# Side-chain replacements in a nanobody against Kti12

The target was the tRNA uridine 5-carbamoylmethylation protein Kti12 from Duganella.

Target sequence: MSTSQQRAVYEFYTQNIKSTIGLRGFSLQLRVEKAATLDELRQLRDPFVEAVQKAKGRDKAALLAQQLDALLNDPD

Starting nanobody, numbered sequentially along the chain: QVQLVESGGGLVQPRGSLRLSCAASGFTFSDYIMSWYRQAPGKEREMVSTINRRGRNTNYSDSVKGRFTISRDNAKNTVYLHMNSLKPEDTAVYYCNALGLLDAPWGQGTQVTVSS

Backbone model:
């Protein structure tokens, strides 16, 4: 699996935890930092989307979920 | 500076066609999945289509599947959206963006208007 894909997913999480969830996302960001594989980053998808929905609502969560899924499911 | 410049929009009749372009600069274009989005007045921005880094895998929203085709030219740092069988419901400002690029700004977008 590409290291550029892992970096893109890592950066996506970091940017969006900061911008949508804020300080309440500290524990989720810590899990992102500890993830060593793409599969571990994939496991954070549902907790992330749920946290965004609680912080910013359903429409924002749906958009970010679509973007994240495109990054996670890239066959390249 | 990351820059995304959309173009190719315009006024078109129903069932007509348009080709949108998005010129990218300030980042390594070939490293990123590119996406098209649109925003109609009073609505949230929605994802229309994505294309992976090498252009081999594409995805479309149900509302445009079968009518729109996304493509990219990595030598020209450009992503395209060919829009066929246009409907009034496709009227929106169209934007491109790079997925996973930190602090990637939105461009000005390009207006597509489908009249009766």
């Amino acid at each position: 699996m590409s290291t550029s894909q892992q970096r893109a997913v890592y950066e996506f999480y970091t940017q969006n935890i900061k911008s949508t969830i804020g300080l309440r996302g500290f524990s989720l960001q810590l899990r992102v930092e500890k993830a060593a594989t793409l599969d571990e980053l994939r496991q954070l998808r549902d907790p992330f989307v749920e946290a965004v929905q609680k912080a910013k609502g359903r429409d924002k969560a749906a958009l970010l979920a679509q973007q994240l899924d495109a990054l996670l499911n890239d066959p390249d | 500076q990351v820059q995304l410049v959309e173009s190719g929009g315009g006024l078109v009749q129903p069932r007509g066609s348009l080709r949108l372009s998005c010129a990218a600069s300030g980042f390594t274009f070939s490293d990123y999945i590119m996406s098209w989005y649109r925003q109609a007045p009073g609505k949230e921005r929605e994802m229309v289509s994505t294309i992976n880094r090498r252009g081999r895998n594409t995805n479309y929203s149900d509302s445009v599947k079968g009518r729109f085709t996304i493509s990219r030219d990595n030598a020209k740092n450009t992503v395209y959206l060919h829009m066929n069988s246009l409907k009034p419901e496709d009227t929106a400002v169209y934007y491109c963006n790079a997925l996973g690029l930190l602090d990637a700004p939105w461009g000005q977008g390009t207006q597509v208007t489908v009249s009766s």

Nothing was measured at the bench; all structures and effects on binding were computed predictions.

## L102F

The first replacement put phenylalanine in place of the nanobody's Leu102, in CDR3, which lay against target Gln15. The mutant was predicted to outbind the starting design by a wide margin and became the parent. Phe102 kept the Gln15 contact and also reached target Glu11, probably because the broader ring covered more of the helix surface.

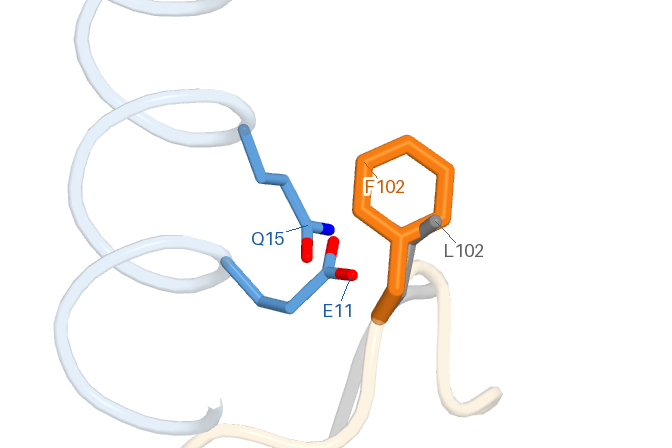
L102F beside target Glu11 and Gln15, with the old side chain gray, the new one orange and target residues blue. Throughout, dashed lines are the polar contacts of just the one model drawn; the text follows the consensus of the predictions, so the two can differ.

## D31S, N52L and L101Y

Of these three nanobody residues, Asn52 in CDR2 hydrogen-bonded to target Asp76, while Asp31 in CDR1 and Leu101 in CDR3 only grazed target Ser4 and Gln15, respectively. Together the replacements greatly destabilized the modelled complex and were dropped. No reliable pose emerged. Exchanging a hydrogen-bond donor for leucine beside a carboxylate was a plausible cause, though it was not tested alone.

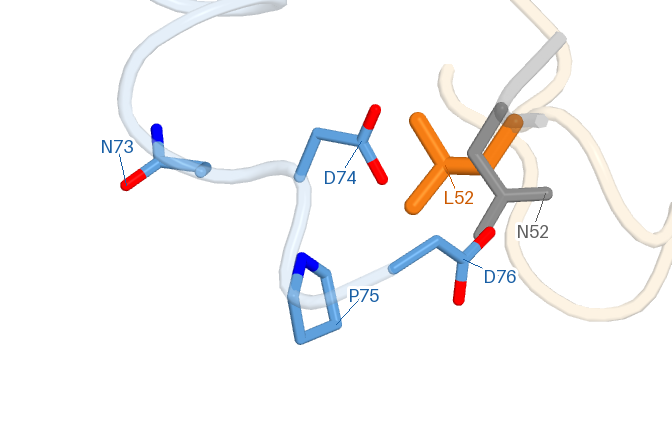
N52L beside target Asn73, Asp74, Pro75 and Asp76.

## T58I and D103N

Thr58 in CDR2 had no lasting contact, and Asp103 in CDR3 hydrogen-bonded through its backbone to target Gln15. Tighter binding was computed for this mutant, which became the parent. Neither position changed its contacts. Elsewhere, nanobody Asn52 gained a hydrogen bond to target Asp74, and nanobody Arg53 lost one to the backbone of target Asp76. The benefit may have been indirect and could not be assigned to either replacement.

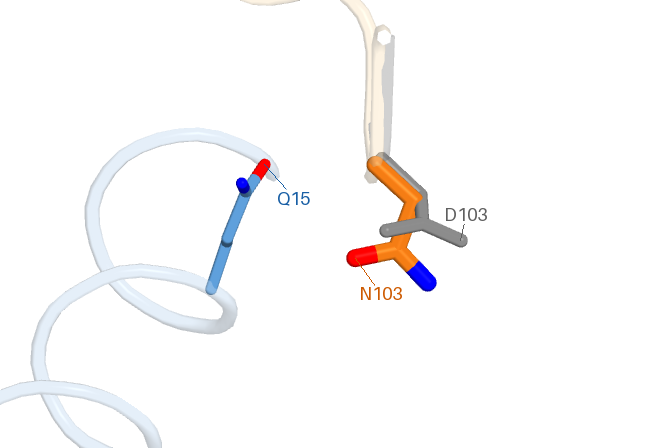
D103N beside target Gln15.

## N57P, G100N and N103D

In the parent, Asn57 rested on target Pro75, and Gly100 brushed target Ala8, Glu11 and Leu71. Asn103, here returned to aspartate, made the backbone bond to target Gln15. In this mutant the predicted interaction was strengthened, and all three replacements were carried forward.

Asn100 hydrogen-bonded to the backbone of target Ala8 and packed against Phe12, whereas Pro57 and Asp103 held no steady contact. Nanobody Met47 gained a backbone hydrogen bond with target Gln66 and nanobody Thr50 met target Ala70, although the binder's Ile33 and Tyr37 lost packing. Filling the space beside glycine with an amide may have helped, as may stiffening CDR2 with proline.

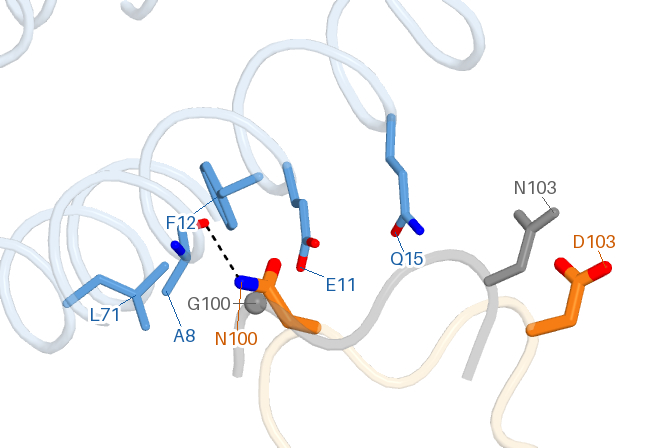
G100N and N103D with target Ala8, Glu11, Phe12, Gln15 and Leu71.

## D31S

Nanobody Asp31, which had no stable partner in this parent, was now replaced alone. In the model, D31S appeared detrimental to binding and was not kept. Serine found no partner either, and nanobody Ile33 regained packing on target Asp74, so the contacts did not explain the loss.

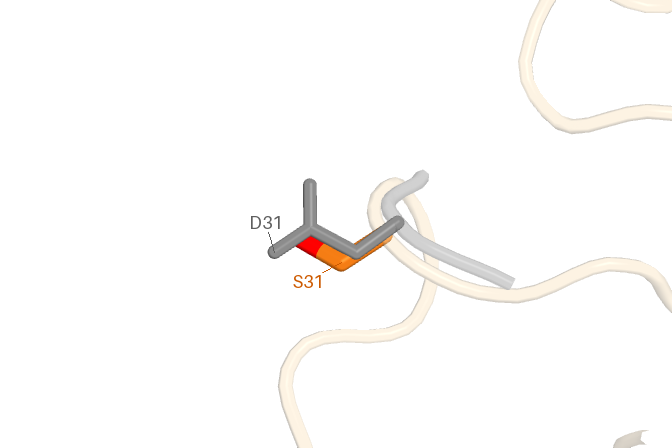
D31S, with no target residue near enough to be drawn.

## R53Y and R54Y

The CDR2 arginines at 53 and 54 only skimmed target Ser4 and Asp76, respectively. The binder with two tyrosines was predicted to fall far short of the parent. The pose shifted, Tyr53 grazed target Asp74, Tyr54 held nothing, and nanobody Asn52 lost its bond to target Asp76. The arginines may have mattered through attraction to the target's acidic tail, which needs little direct contact.

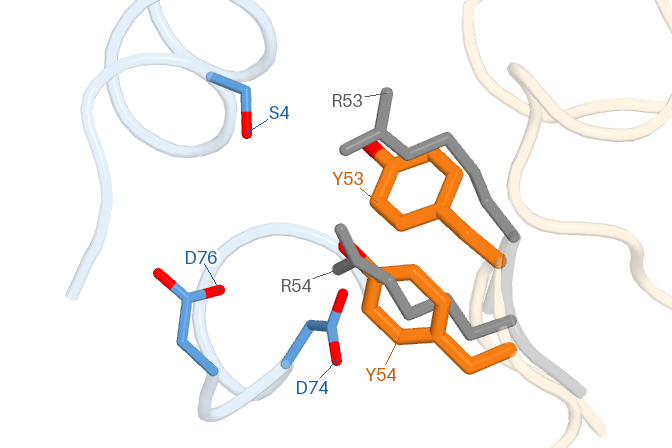
R53Y and R54Y with target Ser4, Asp74 and Asp76.

## T50R and I58V

Nanobody Thr50 lay on target Ala70, and Ile58 had by now settled against target Ala70, Asn73 and Asp74. The replacements left the computed stability of the complex about unchanged, so the parent stayed. In a shifted pose, Arg50 hydrogen-bonded to target Gln66, while the shorter Val58 scarcely reached Ala70. Nanobody Ile33 gained packing as Tyr37 and Glu44 lost some, so gains and losses may have cancelled.

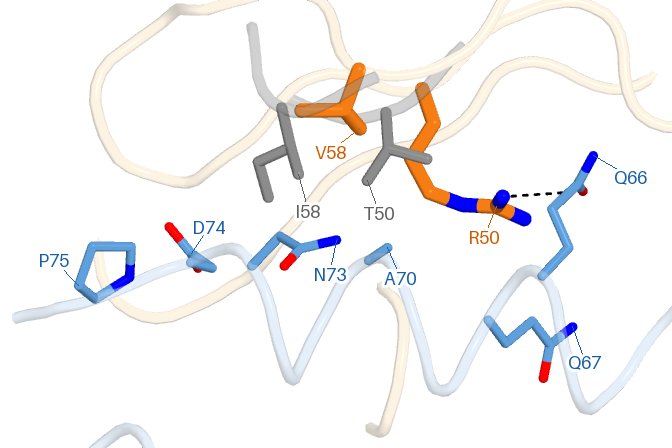
T50R and I58V with target Gln66, Gln67, Ala70 and Asn73 to Pro75.

## R56Y and F102L

The parent's Arg56 formed a salt bridge with target Asp76, and its Phe102 leaned on target Gln15. Weaker binding was computed for the mutant, which was set aside. Leu102 still touched Gln15, but Tyr56 had no steady contact, and nanobody Asn52 lost its bond to Asp76. Both replacements could have contributed, since one removed a charge pair and the other undid an earlier gain.

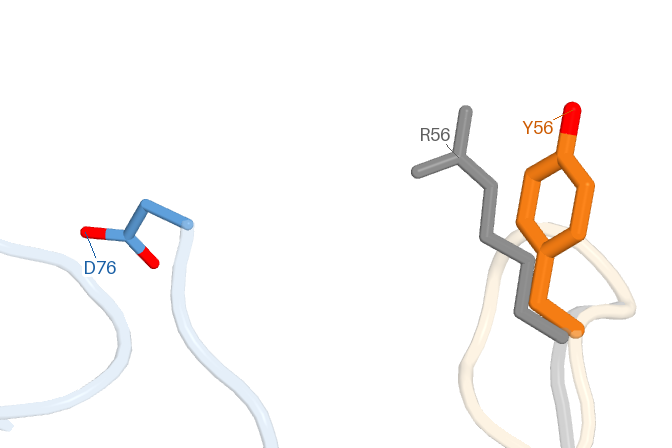
R56Y beside target Asp76.

## R53N and R54E

The two nanobody arginines, lightly touching target Ser4 and Asp76, became asparagine and glutamate. The modelled interaction was greatly weakened, and the parent was retained. Neither new residue engaged the target, and the bond from nanobody Asn52 to Asp76 was again lost. As with the tyrosines, removing positive charge near the acidic tail was a likely cause, and glutamate may have added repulsion.

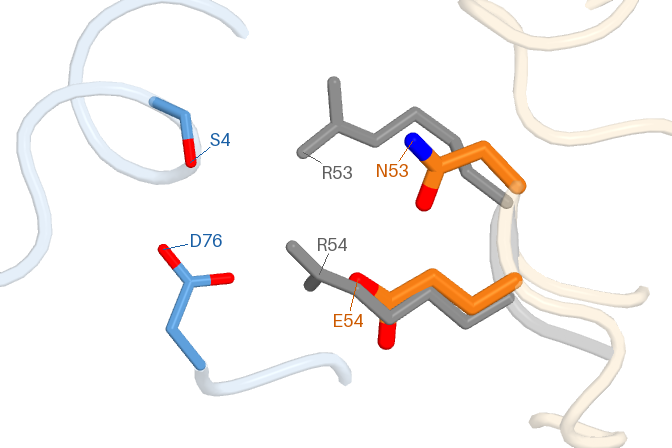
R53N and R54E with target Ser4 and Asp76.

## I33L, R53A and L99R

Leu99 in CDR3 packed against target Gln67 and Leu71. Nanobody Ile33 made glancing contact with target Leu71 and Asp74, as Arg53 did with target Ser4. The combination appeared severely detrimental to predicted binding and was discarded. The mutant could not be placed with confidence. A charge against the nonpolar Leu71 would probably be costly, but losing Arg53 could also have contributed.

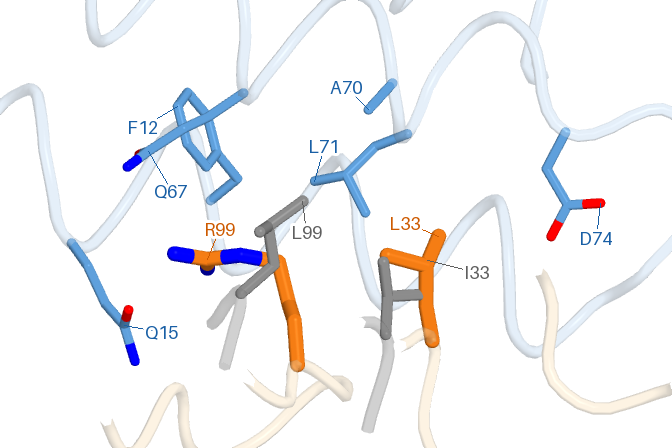
L99R and I33L with target Phe12, Gln15, Gln67, Ala70, Leu71 and Asp74.

## I58L

Nanobody Ile58, seated on target Ala70, Asn73 and Asp74, was exchanged for its isomer. The leucine mutant was predicted to underperform the parent. Leu58 kept only the Asp74 contact, nanobody Asn52 lost its bond to that residue, and nanobody Arg56 lost its salt bridge. Isoleucine's branching near the backbone probably fitted the end of the helix better and supported the neighbouring polar contacts.

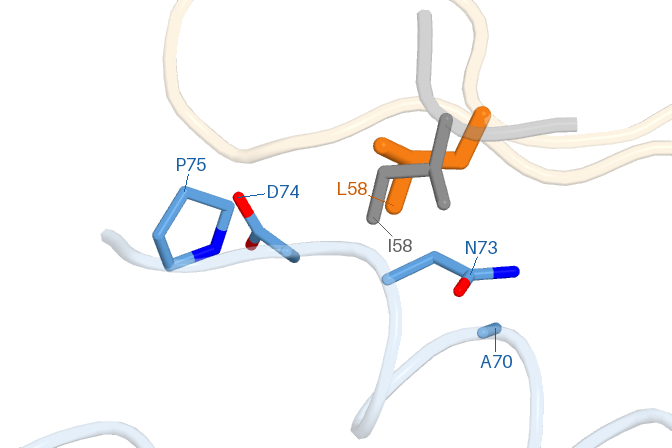
I58L with target Ala70, Asn73, Asp74 and Pro75.

## N52R, R53T and L99H

The parent's Asn52 hydrogen-bonded to target Asp74 and Asp76, its Arg53 brushed target Ser4, and its Leu99 lay on target Gln67 and Leu71. Replacing all three strongly destabilized the computed complex, and the parent stood. With no dependable pose, the cause was uncertain, though both a polar anchor and a hydrophobic contact had been altered.

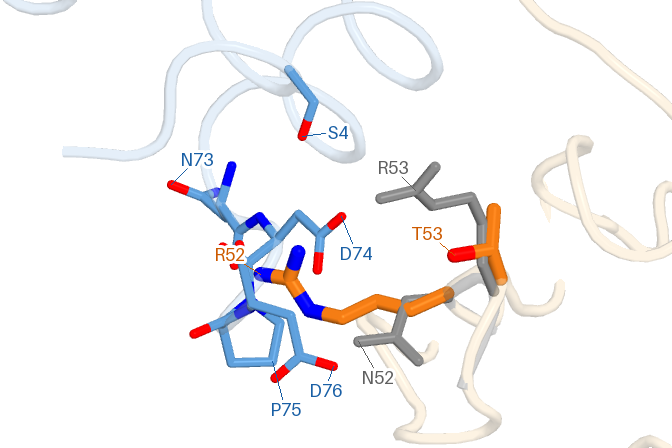
N52R and R53T laid onto the parent's pose, with target Ser4 and Asn73 to Asp76.

## R54K

Nanobody Arg54, in marginal contact with target Asp76, became lysine. Computed binding was essentially unaltered, and arginine was kept. Lys54 packed against Asp76, consistent with positive charge mattering more here than the particular group carrying it.

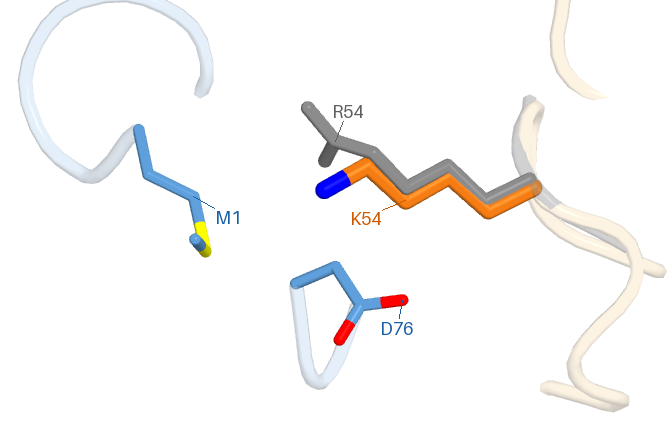
R54K with target Met1 and Asp76.

## N52R

Here nanobody Asn52, which bridged target Asp74 and Asp76, was replaced alone. The predicted interaction was much weakened, and the mutant was dropped. Arg52 made neither hydrogen bond and lay on target Pro75, while nanobody Ile58 came away from target Ala70 and Asn73. Despite its complementary charge, arginine was probably too long for a site that suited a short amide.

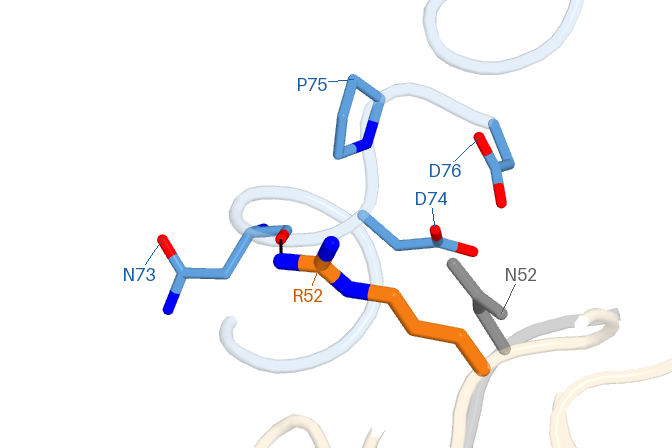
N52R with target Asn73, Asp74, Pro75 and Asp76.

## I58L, N100Q and F102A

In the parent, Ile58 covered target Ala70, Asn73 and Asp74, Asn100 engaged target Ala8 and Phe12, and Phe102 met target Gln15. These replacements appeared highly detrimental to modelled binding and were not adopted. No trustworthy pose was found. Leu58 had already been unfavorable alone, and removing the ring at 102 or lengthening the amide at 100 may have added to the cost.

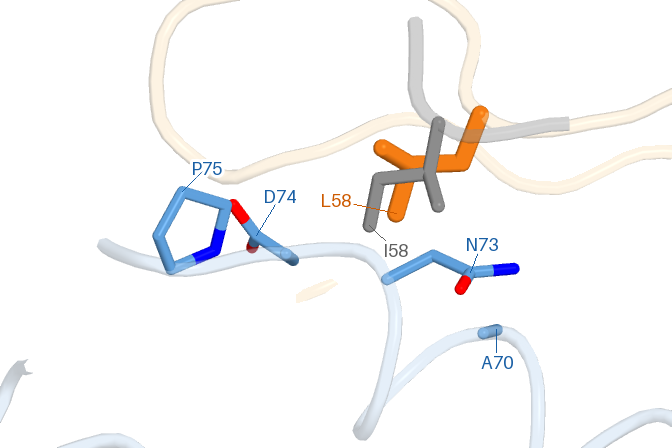
I58L from the triple mutant, with target Ala70, Asn73, Asp74 and Pro75.

## N100H

Nanobody Asn100 hydrogen-bonded to the backbone of target Ala8 and rested against Phe12. The histidine mutant was predicted to bind less well than the parent. His100 packed on target Ala8 and Leu71 and hydrogen-bonded to Glu11. Nanobody Asp103 regained its backbone bond to target Gln15, while Ile58 lost touch with target Asn73. The new contacts apparently did not make up for those of the smaller amide.

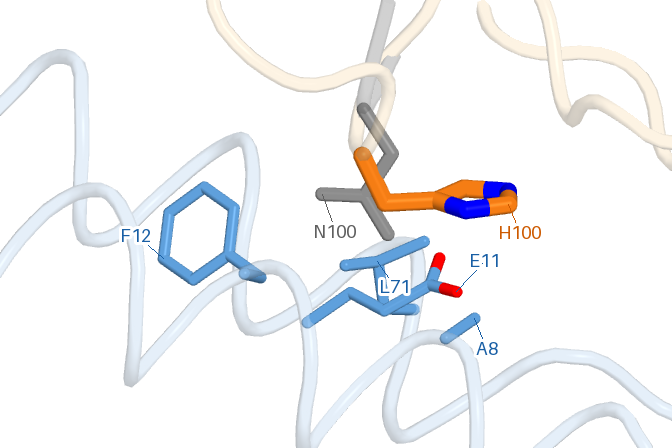
N100H with target Ala8, Glu11, Phe12 and Leu71.

## The design with N57P, T58I, G100N and L102F

The best design was the fourth mutant, which had a confidently modelled interface and was predicted to bind far better than the start.

Its sequence: QVQLVESGGGLVQPRGSLRLSCAASGFTFSDYIMSWYRQAPGKEREMVSTINRRGRPINYSDSVKGRFTISRDNAKNTVYLHMNSLKPEDTAVYYCNALNLFDAPWGQGTQVTVSS

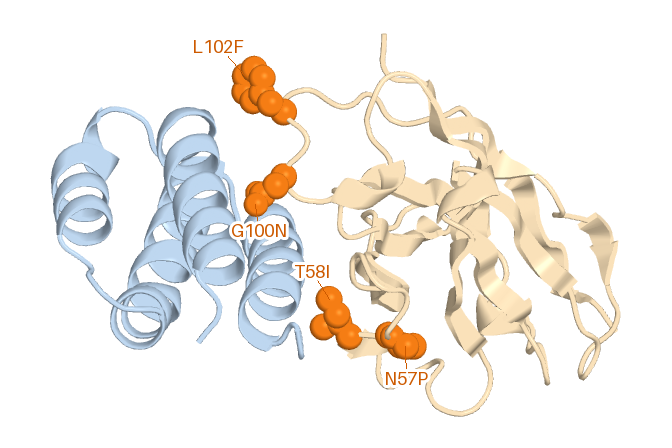
The whole complex, with the target pale blue, the nanobody pale orange and side chains that differ from the start as orange spheres.

Along the target helix from Ala8 to Gln15, the predictions favored a short amide at binder position 100 and an aromatic ring at 102. Against the helical face from target Leu63 to Leu71, the preferred design used the largely nonpolar side chains of Tyr37, Met47 and Leu99, together with Thr50, although none was tested alone. Where that helix met the tail, isoleucine at binder position 58 was favored over leucine.

At target Asp74 and Asp76, the predictions favored a compact hydrogen-bond donor, the binder's Asn52, with positive charge nearby at 53, 54 and 56; lysine also served at 54. They argued against stripping those charges, against larger side chains at 52 or 100 and, on evidence only from combined replacements, against polar or charged residues at 99.